Our target is a glycosyl transferase family protein from the Pasteurellaceae, and the sequence we work with may be just one domain of it. The site we will look at combines a helical surface with a neighbouring strand and loops.

Here is the target: MVTNYIISLISADIRRSHINKEFSSKNIKFEFFDAFQPLGKENIIENILPQLNKNTVLTVGEKGCLISHLLLWQKCIDEDMPYISILSNNF

And here is the starting design, a 70-residue minibinder: MSKIIIYKDFVILEGESSSIEYLKAIIEFGIKYVDKLIEEAEKEKDKKKLKKLKRLKKRLEKVKKDIKKL

This is the structural model for those sequences.
């Protein structure tokens, strides 16, 4: 059974509750991944991907979700996972 | 909701058509990030990690080309 990693803000209680209900009712295995929050973390972003600090098209939320995807890609590589399934909602 | 699956041999992207430009951005920035990880793996002389990253880069480049057709 495939574990789905759902990128979501840790503070998004209502949305997480809805996902819990929906996925549990469908027997979908999942874990939340606390979305990266980029405000005030420009130094961290510079170490991860400096080009993203220079990007003016993506919103803060989109940058956070994008970084969260990349961190999960790194997890897949670091833990020698055969694959990783990532779910997100791009606002 | 958008879904990305990274497999050893292929990458699957699922999502609404309104998500396509965002998925393209993830792939483009993802390739740049993987390039950085390759450079780090080369400096560390980690051949196992380097092989995995080069495979991932090849798959991401193929996905980038396929997404252009959308």
């Amino acid at each position: 059974m495939v574990t789905n990693y759902i990128i979501s803000l840790i503070s998004a209680d209502i949305r997480r509750s809805h996902i819990n209900k929906e996925f549990s009712s469908k027997n979908i295995k999942f874990e939340f991944f606390d979305a990266f929050q980029p405000l005030g973390k420009e130094n961290i972003i510079e170490n991860i991907l400096p080009q993203l600090n220079k990007n003016t098209v993506l919103t803060v939320g989109e940058k956070g979700c994008l970084i969260s995807h990349l961190l999960l890609w790194q997890k897949c590589i670091d833990e020698d996972m055969p694959y990783i399934s990532i779910l997100s909602n791009n606002f | 909701m958008s879904k990305i699956i990274i497999y050893k041999d292929f990458v699957i992207l699922e999502g609404e058509s309104s998500s396509i430009e965002y998925l393209k951005a993830i792939i483009e920035f993802g390739i740049k990030y993987v390039d950085k990880l390759i450079e780090e793996a080369e400096k560390e002389k980690d051949k196992k990690k380097l092989k995995k990253l080069k495979r991932l880069k090849k798959r991401l480049e193929k996905v980038k080309k396929d997404i252009k057709k959308l």

Every structure and outcome you will hear about comes from computation, and none has been measured. Each mutant is compared with the baseline, meaning the best design up to that point. At the outset, the model cannot place the binder on the target with any confidence.

We begin in the binder's first helix, taking Ser19 to Tyr. The mutant scores about level with the baseline. Its placement is just as uncertain with the large aromatic side chain as with the small polar one, so we keep serine.

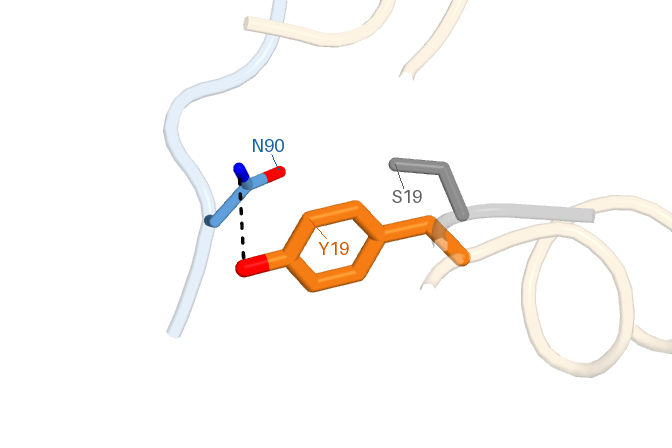
Ser19 to Tyr is shown with target Asn90, with the old side chain in gray, the new one in orange and the target's residues in blue. The close-ups each come from a single predicted structure, whose polar contacts are dashed; a bond that most other predictions lack is treated as absent in the text.

At the same position, try Ser19 to Pro. This scores below the baseline. There is still no reliable pose, so contacts cannot tell us why. Proline lacks the backbone NH that helices use for hydrogen bonding, and it may disturb the fold here. Serine stays.

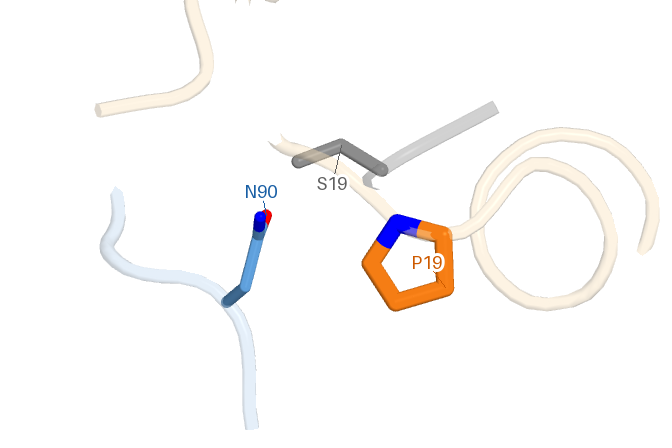
Ser19 to Pro is shown with target Asn90.

Now take Lys8 to Pro, in a binder loop. The modelled interaction gets stronger. A credible pose appears, with Pro8 resting against the target's Pro82 and Tyr83. Proline restricts the backbone and offers a nonpolar ring, so it may both steady the loop and suit these neighbours. We carry it forward.

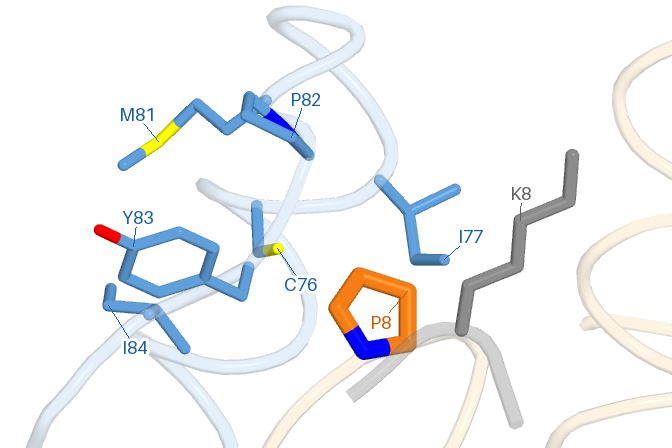
Lys8 to Pro is shown near target Pro82, Tyr83 and Ile84, with the old binder laid onto the new pose.

Back in the first helix, we change Ile26 to Leu. This mutant is predicted to bind more tightly. Both side chains lie against the target's Leu66, His69 and Trp73, while binder Lys32 loses touch with target Gln51, so the contacts do not explain the gain. Leucine branches farther from the backbone, and may fit the patch or the helix more comfortably. It joins the baseline.

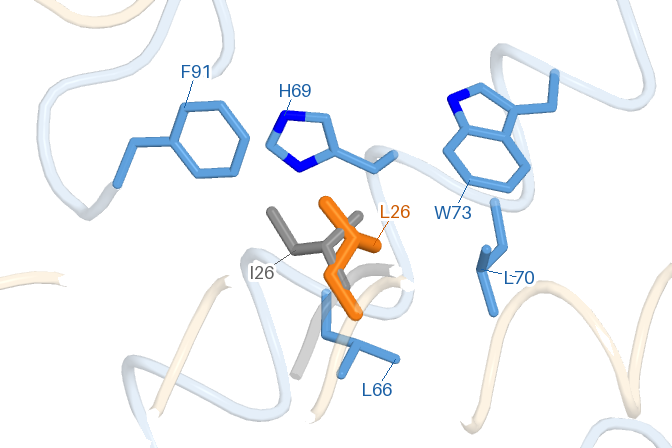
Ile26 to Leu is shown with target Leu66, His69, Leu70 and Trp73.

What about Leu26 to Lys? It is far inferior by the score. Where leucine sat snugly against the target's Leu66, His69 and Trp73, lysine only grazes them. The likely problem is that we give up hydrophobic packing and bring a charge into a largely nonpolar patch. We keep leucine.

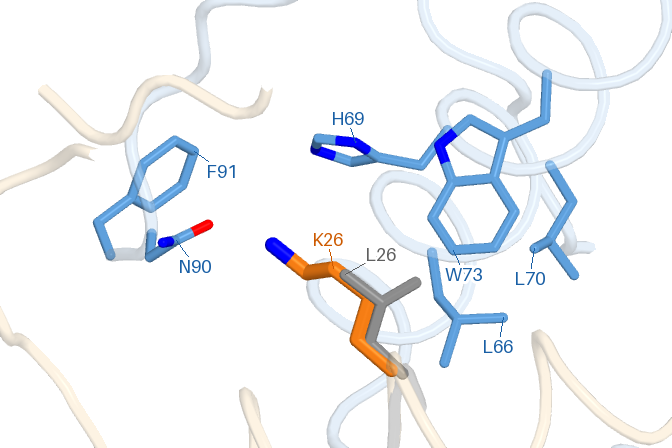
Leu26 to Lys is shown with target Leu66, His69, Leu70 and Trp73.

Farther along that helix, we take Tyr33 to Lys. The modelled interaction gets much weaker. Tyrosine covers the target's Ile48, Leu49, Leu70 and Gln74, and hydrogen bonds to Gln74. Lysine retains only Gln74, hydrogen bond included. Elsewhere, binder Lys36 loses its hydrogen bond to the backbone of target Asn47, and binder Lys49 its salt bridge to target Asp78. This suggests that the bond to Gln74 cannot make up for losing the ring's packing. Tyrosine stays.

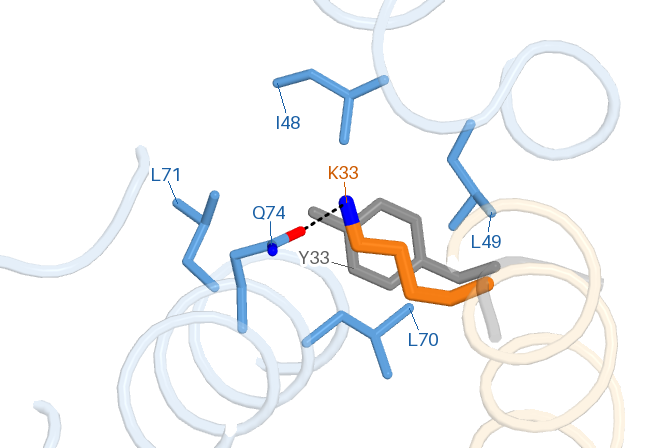
Tyr33 to Lys is shown with target Ile48, Leu49, Leu70 and Gln74.

One turn on, we change Leu37 to Lys. By the model, this mutant is less likely to bind. Leucine leans on the target's Gln74, which lysine hardly reaches. Some contacts appear elsewhere, but binder Tyr33 loses target Leu49, and binder Lys49 loses target Ile77. Leucine probably helps seat this end of the helix, and we retain it.

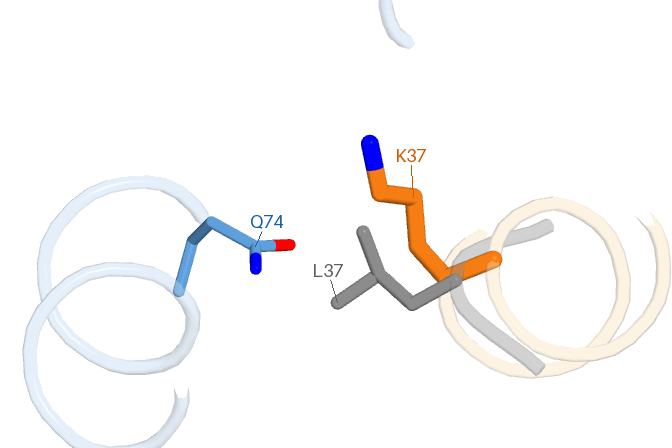
Leu37 to Lys is shown with target Gln74.

Next we combine Ile4 to Val, in the binder's first strand, with Tyr22 to Phe, in its first helix. The pair scores above the baseline. Valine preserves both the contact with target His69 and the backbone hydrogen bonding to target Ile86. Phenylalanine keeps the target's Glu62, Cys65 and Leu66, gives up a hydrogen bond to the Leu66 backbone, and trades Asn90 for His69 and Phe91. Binder Ser19 also gains a hydrogen bond to target Asn90. Dropping the hydroxyl may let the ring settle differently, but we cannot credit either mutation alone. Both go forward.

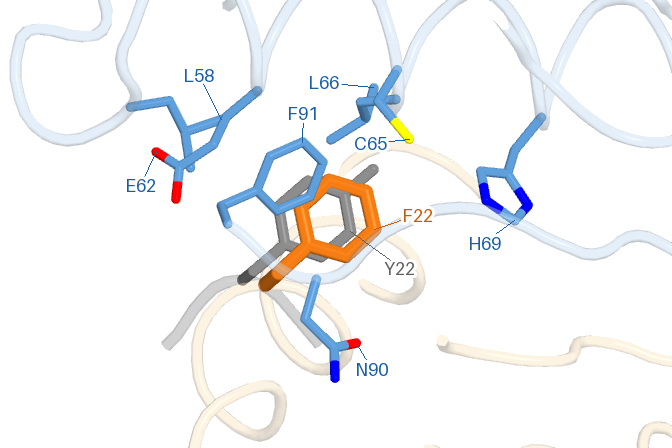
Tyr22 to Phe is shown with target Glu62, Cys65, Leu66, His69, Asn90 and Phe91.

Now consider Phe29 to Met together with Tyr33 to Leu, both in the first helix. The mutant is predicted to bind more weakly. Methionine holds on to the target's Leu49, Gln51, Leu52 and Leu66, but lets go of Asn55. Leucine keeps only target Leu70, losing Ile48 and Gln74, and binder Leu37 also comes away from Gln74. The thinner coverage around position 33 is a plausible cause, though methionine may contribute. We adopt neither.

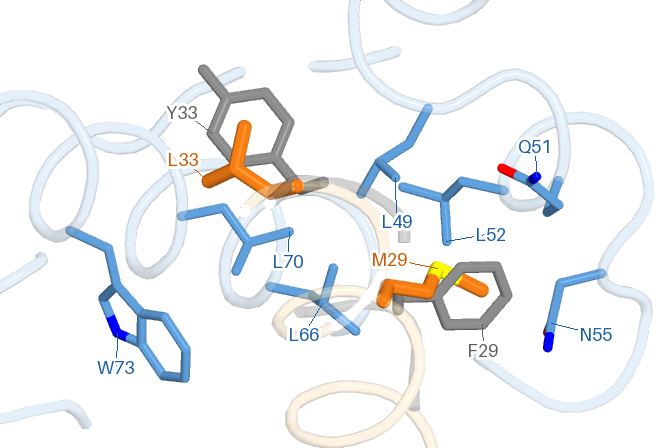
Phe29 to Met and Tyr33 to Leu are shown with target Leu49, Gln51, Leu52, Asn55, Leu66 and Leu70.

Here is Tyr33 to Phe, paired with Lys49 to Tyr in the second helix. The score is essentially unchanged. Phenylalanine still covers the target's Ile48, Leu70 and Gln74, without the hydrogen bond. Tyr49 stays against target Ile77 and replaces the salt bridge to Asp78 with a hydrogen bond. Both swaps preserve the packing, which may be why they are tolerated. The baseline stands.

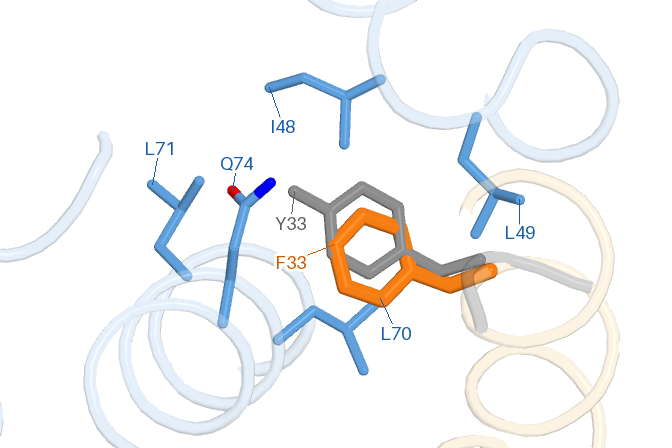
Tyr33 to Phe is shown with target Ile48, Leu49, Leu70 and Gln74.

Then we make Tyr33 to Phe by itself. It scores about the same as the baseline. The ring keeps its target partners and adds Leu49, while the hydrogen bond to Gln74 disappears. Set this beside lysine, which kept that bond and fared far worse, and we can infer that the ring matters more than the hydroxyl. With nothing gained, tyrosine remains.

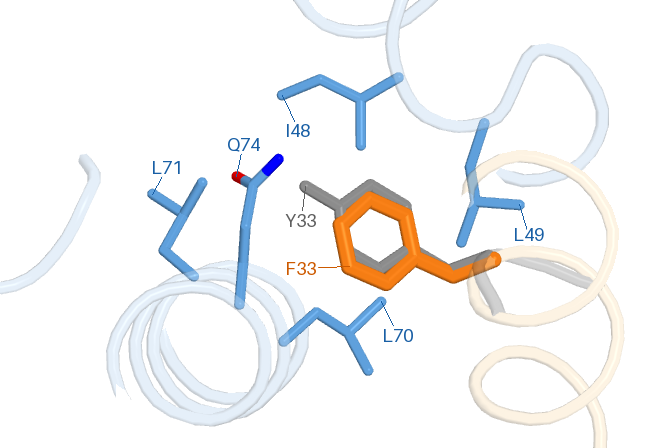
The single mutation Tyr33 to Phe is shown with target Ile48, Leu49, Leu70 and Gln74.

We turn to Met1 to Tyr, at the binder's tip, along with Lys32 to Glu in the first helix. Predicted binding holds roughly steady. Position 1 moves from the target's Leu87 and Ser88 to Asn89, position 32 moves from Gln51 to Leu49, and binder Ser19 loses its bond to Asn90. Even with a charge reversed, the net effect is negligible, so these contacts look peripheral. Neither mutation is kept.

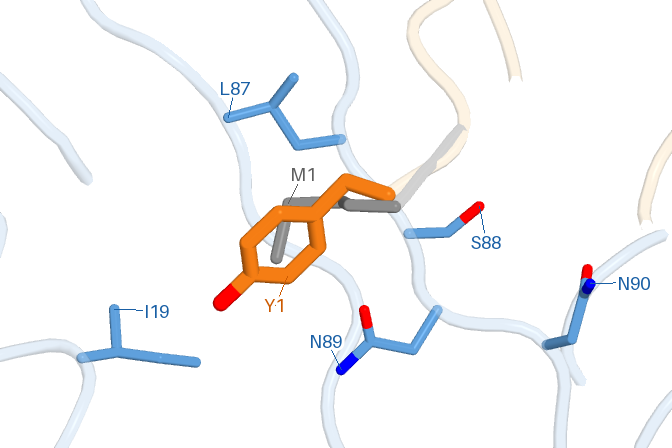
Met1 to Tyr is shown with target Leu87, Ser88 and Asn89.

Now we take Leu26 to Ala. The mutant scores far below the baseline. In this baseline, leucine nestles against the target's His69, Leu70 and Trp73, whereas alanine merely brushes Leu66 and Trp73. Alanine suits helices and carries no charge, so the likely cost is the unfilled space. Together with lysine, it argues that this position needs nonpolar bulk. Leucine stays.

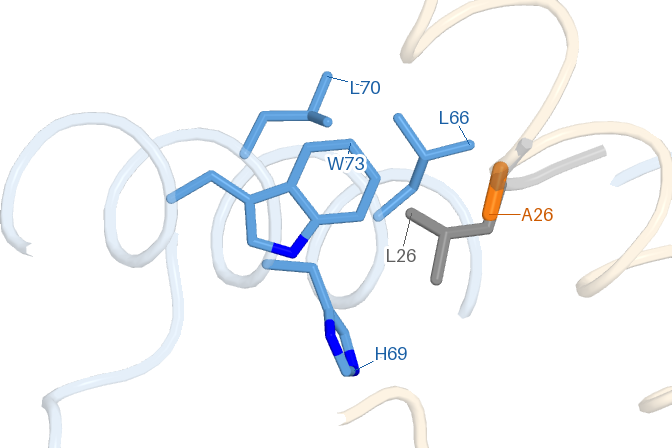
Leu26 to Ala is shown with target Leu66, His69, Leu70 and Trp73.

In the strand, we try Val4 to Ala. The modelled interaction is about as strong as before. Alanine loses the contact with target His69, but the backbone hydrogen bonding to target Ile86 survives, as it did with isoleucine and valine. This position seems to contribute mainly through its backbone. We stay with valine.

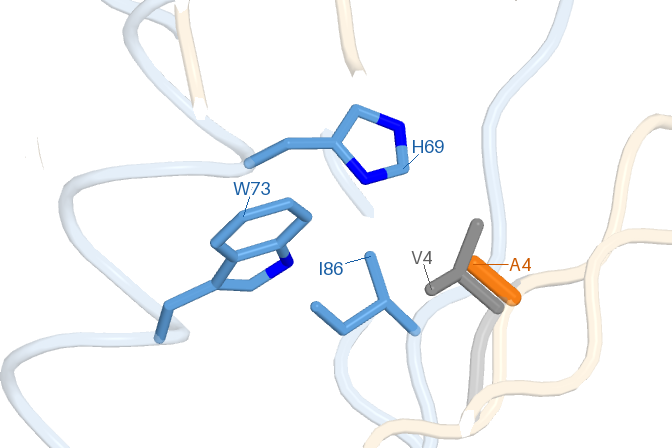
Val4 to Ala is shown with target His69, Trp73 and Ile86.

Our next mutant has Phe22 to Met and Lys36 to Arg, both in the first helix. It comes out about even with the baseline. Methionine retains the target's Glu62 and Phe91, but loses Cys65, Leu66 and His69. Arginine keeps the hydrogen bond to the backbone of target Asn47 and adds another to that of Ile48. Binder Ser2 and Ser19 switch their hydrogen bonds from target Asn90 to the Phe91 backbone. Gains may offset losses, or neither change may matter much. We leave both behind.

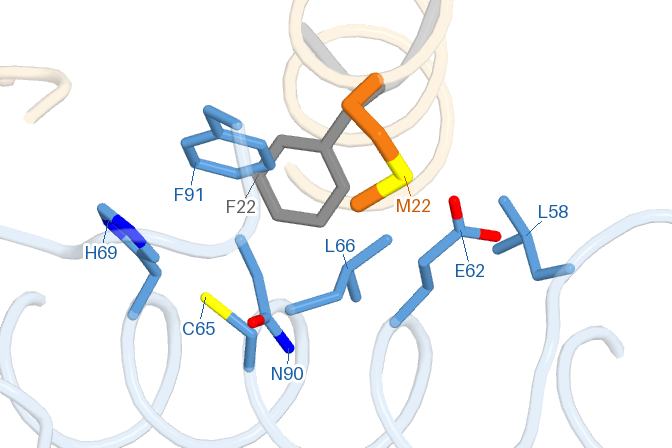
Phe22 to Met is shown with target Glu62, Cys65, Leu66, His69 and Phe91.

Suppose we combine Leu26 to Asn with Tyr33 to Ser. By the model, the mutant is far less likely to bind. The old side chains spanned the target's Ile48, His69, Leu70, Trp73 and Gln74, and with smaller polar ones the binder no longer has a dependable pose. We cannot divide the blame, but the result fits the need for hydrophobic bulk at both positions. The baseline is unchanged.

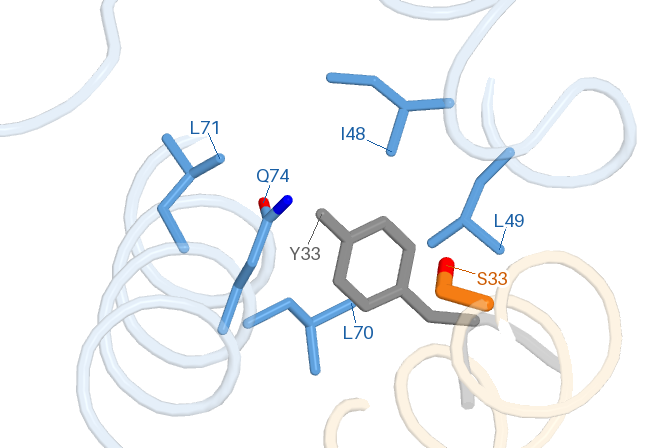
Tyr33 to Ser is shown with target Ile48, Leu49, Leu70 and Gln74, with the mutant laid onto the earlier design's pose.

Toward the end of the first helix, we take Lys36 to Tyr and Glu39 to Asn. This pair is superior by the score. Lysine hydrogen bonded to the backbone of target Asn47, while tyrosine lies against Ile48 instead. Position 39 has no consistent target contact before or after, and binder Lys32 loses target Gln51. The ring may extend the hydrophobic interface, although an indirect effect of Asn39 cannot be excluded. Both enter the baseline.

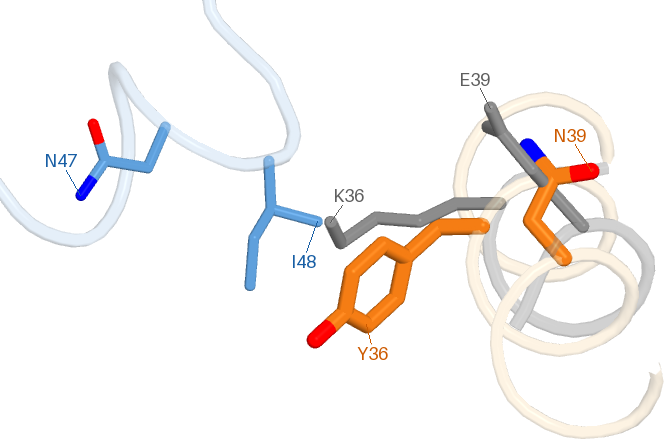
Lys36 to Tyr and Glu39 to Asn are shown with target Asn47 and Ile48.

Returning to the strand, we change Ile5 to Thr. The score hardly moves. Either side chain only skims the target's Tyr83, Ile84 and Ser85, though binder Leu26 loses target Leu70 in the mutant. Threonine keeps the branched shape that suits strands, and there is probably little packing at position 5 to lose. We keep isoleucine.

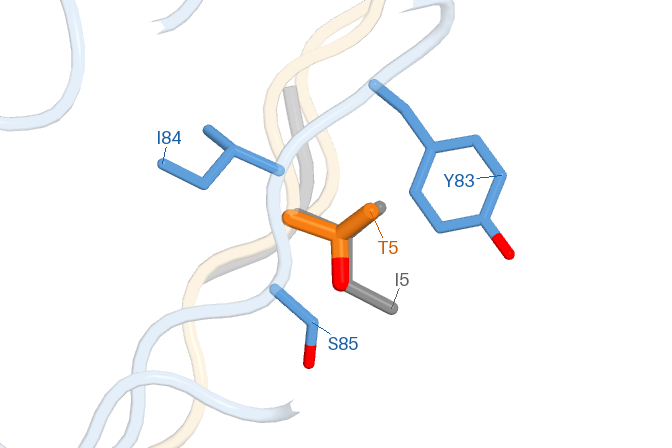
Ile5 to Thr is shown with target Tyr83, Ile84 and Ser85.

Now we pair Tyr33 to Asn with Lys52 to Pro, in the second helix. Predicted binding becomes much weaker. Tyr33 had covered the target's Ile48, Leu49, Leu70 and Gln74, while Lys52 lay against Ile77 and formed a salt bridge with Asp80. The model can no longer settle on a pose. Losing the ring, losing the salt bridge and putting proline into a helix could each contribute. Neither mutation is kept.

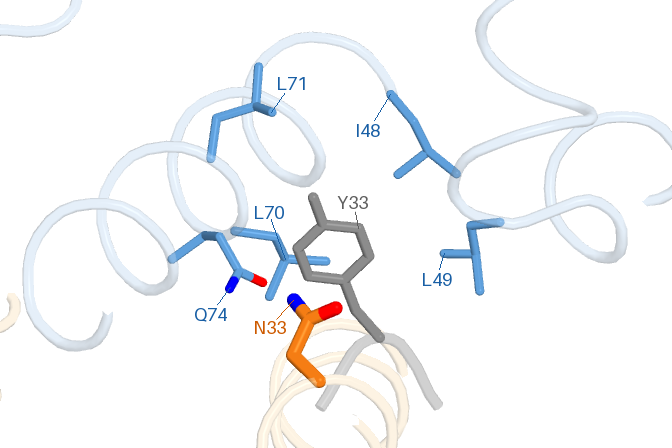
Tyr33 to Asn is shown with target Ile48, Leu49, Leu70 and Gln74, with the mutant laid onto the earlier design's pose.

So the best design overall carries Ile4 to Val, Lys8 to Pro, Tyr22 to Phe, Ile26 to Leu, Lys36 to Tyr and Glu39 to Asn. It scores far above the start, and its interface is predicted with confidence.

Here is its sequence: MSKVIIYPDFVILEGESSSIEFLKALIEFGIKYVDYLINEAEKEKDKKKLKKLKRLKKRLEKVKKDIKKL

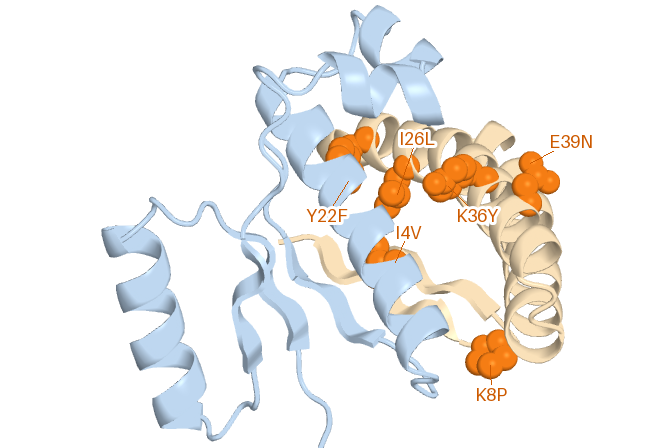
The whole final complex is shown with the target in pale blue, the binder in pale orange and the side chains that differ from the start as orange spheres.

What does this target want from a binder? The predictions favor a helix with a broad hydrophobic face. Binder position 26 does best with leucine, against the target's Leu66, His69, Leu70 and Trp73. Position 33 needs an aromatic ring, tyrosine or phenylalanine, over the target's Ile48, Leu49, Leu70 and Gln74, with the hydrogen bond optional. Leucine is preferred to lysine at 37. Binder Phe22, Phe29 and Tyr36 extend this face, though they were only tested in paired mutations.

Beside that helix, the favored design pairs the backbone of binder residues 2, 4 and 6 with the target's Ser88, Ile86 and Ile84. It has some freedom of side chain at 4 and 5, and prefers proline to lysine in the loop at 8. On the second helix, binder Lys48, Lys49 and Lys52 meet the target's Asp78 and Asp80, although those salt bridges were never tested in isolation.

Finally, the predictions argue against proline within the helices, against lysine on the hydrophobic face at 26, 33 or 37, and against small side chains at 26 or 33.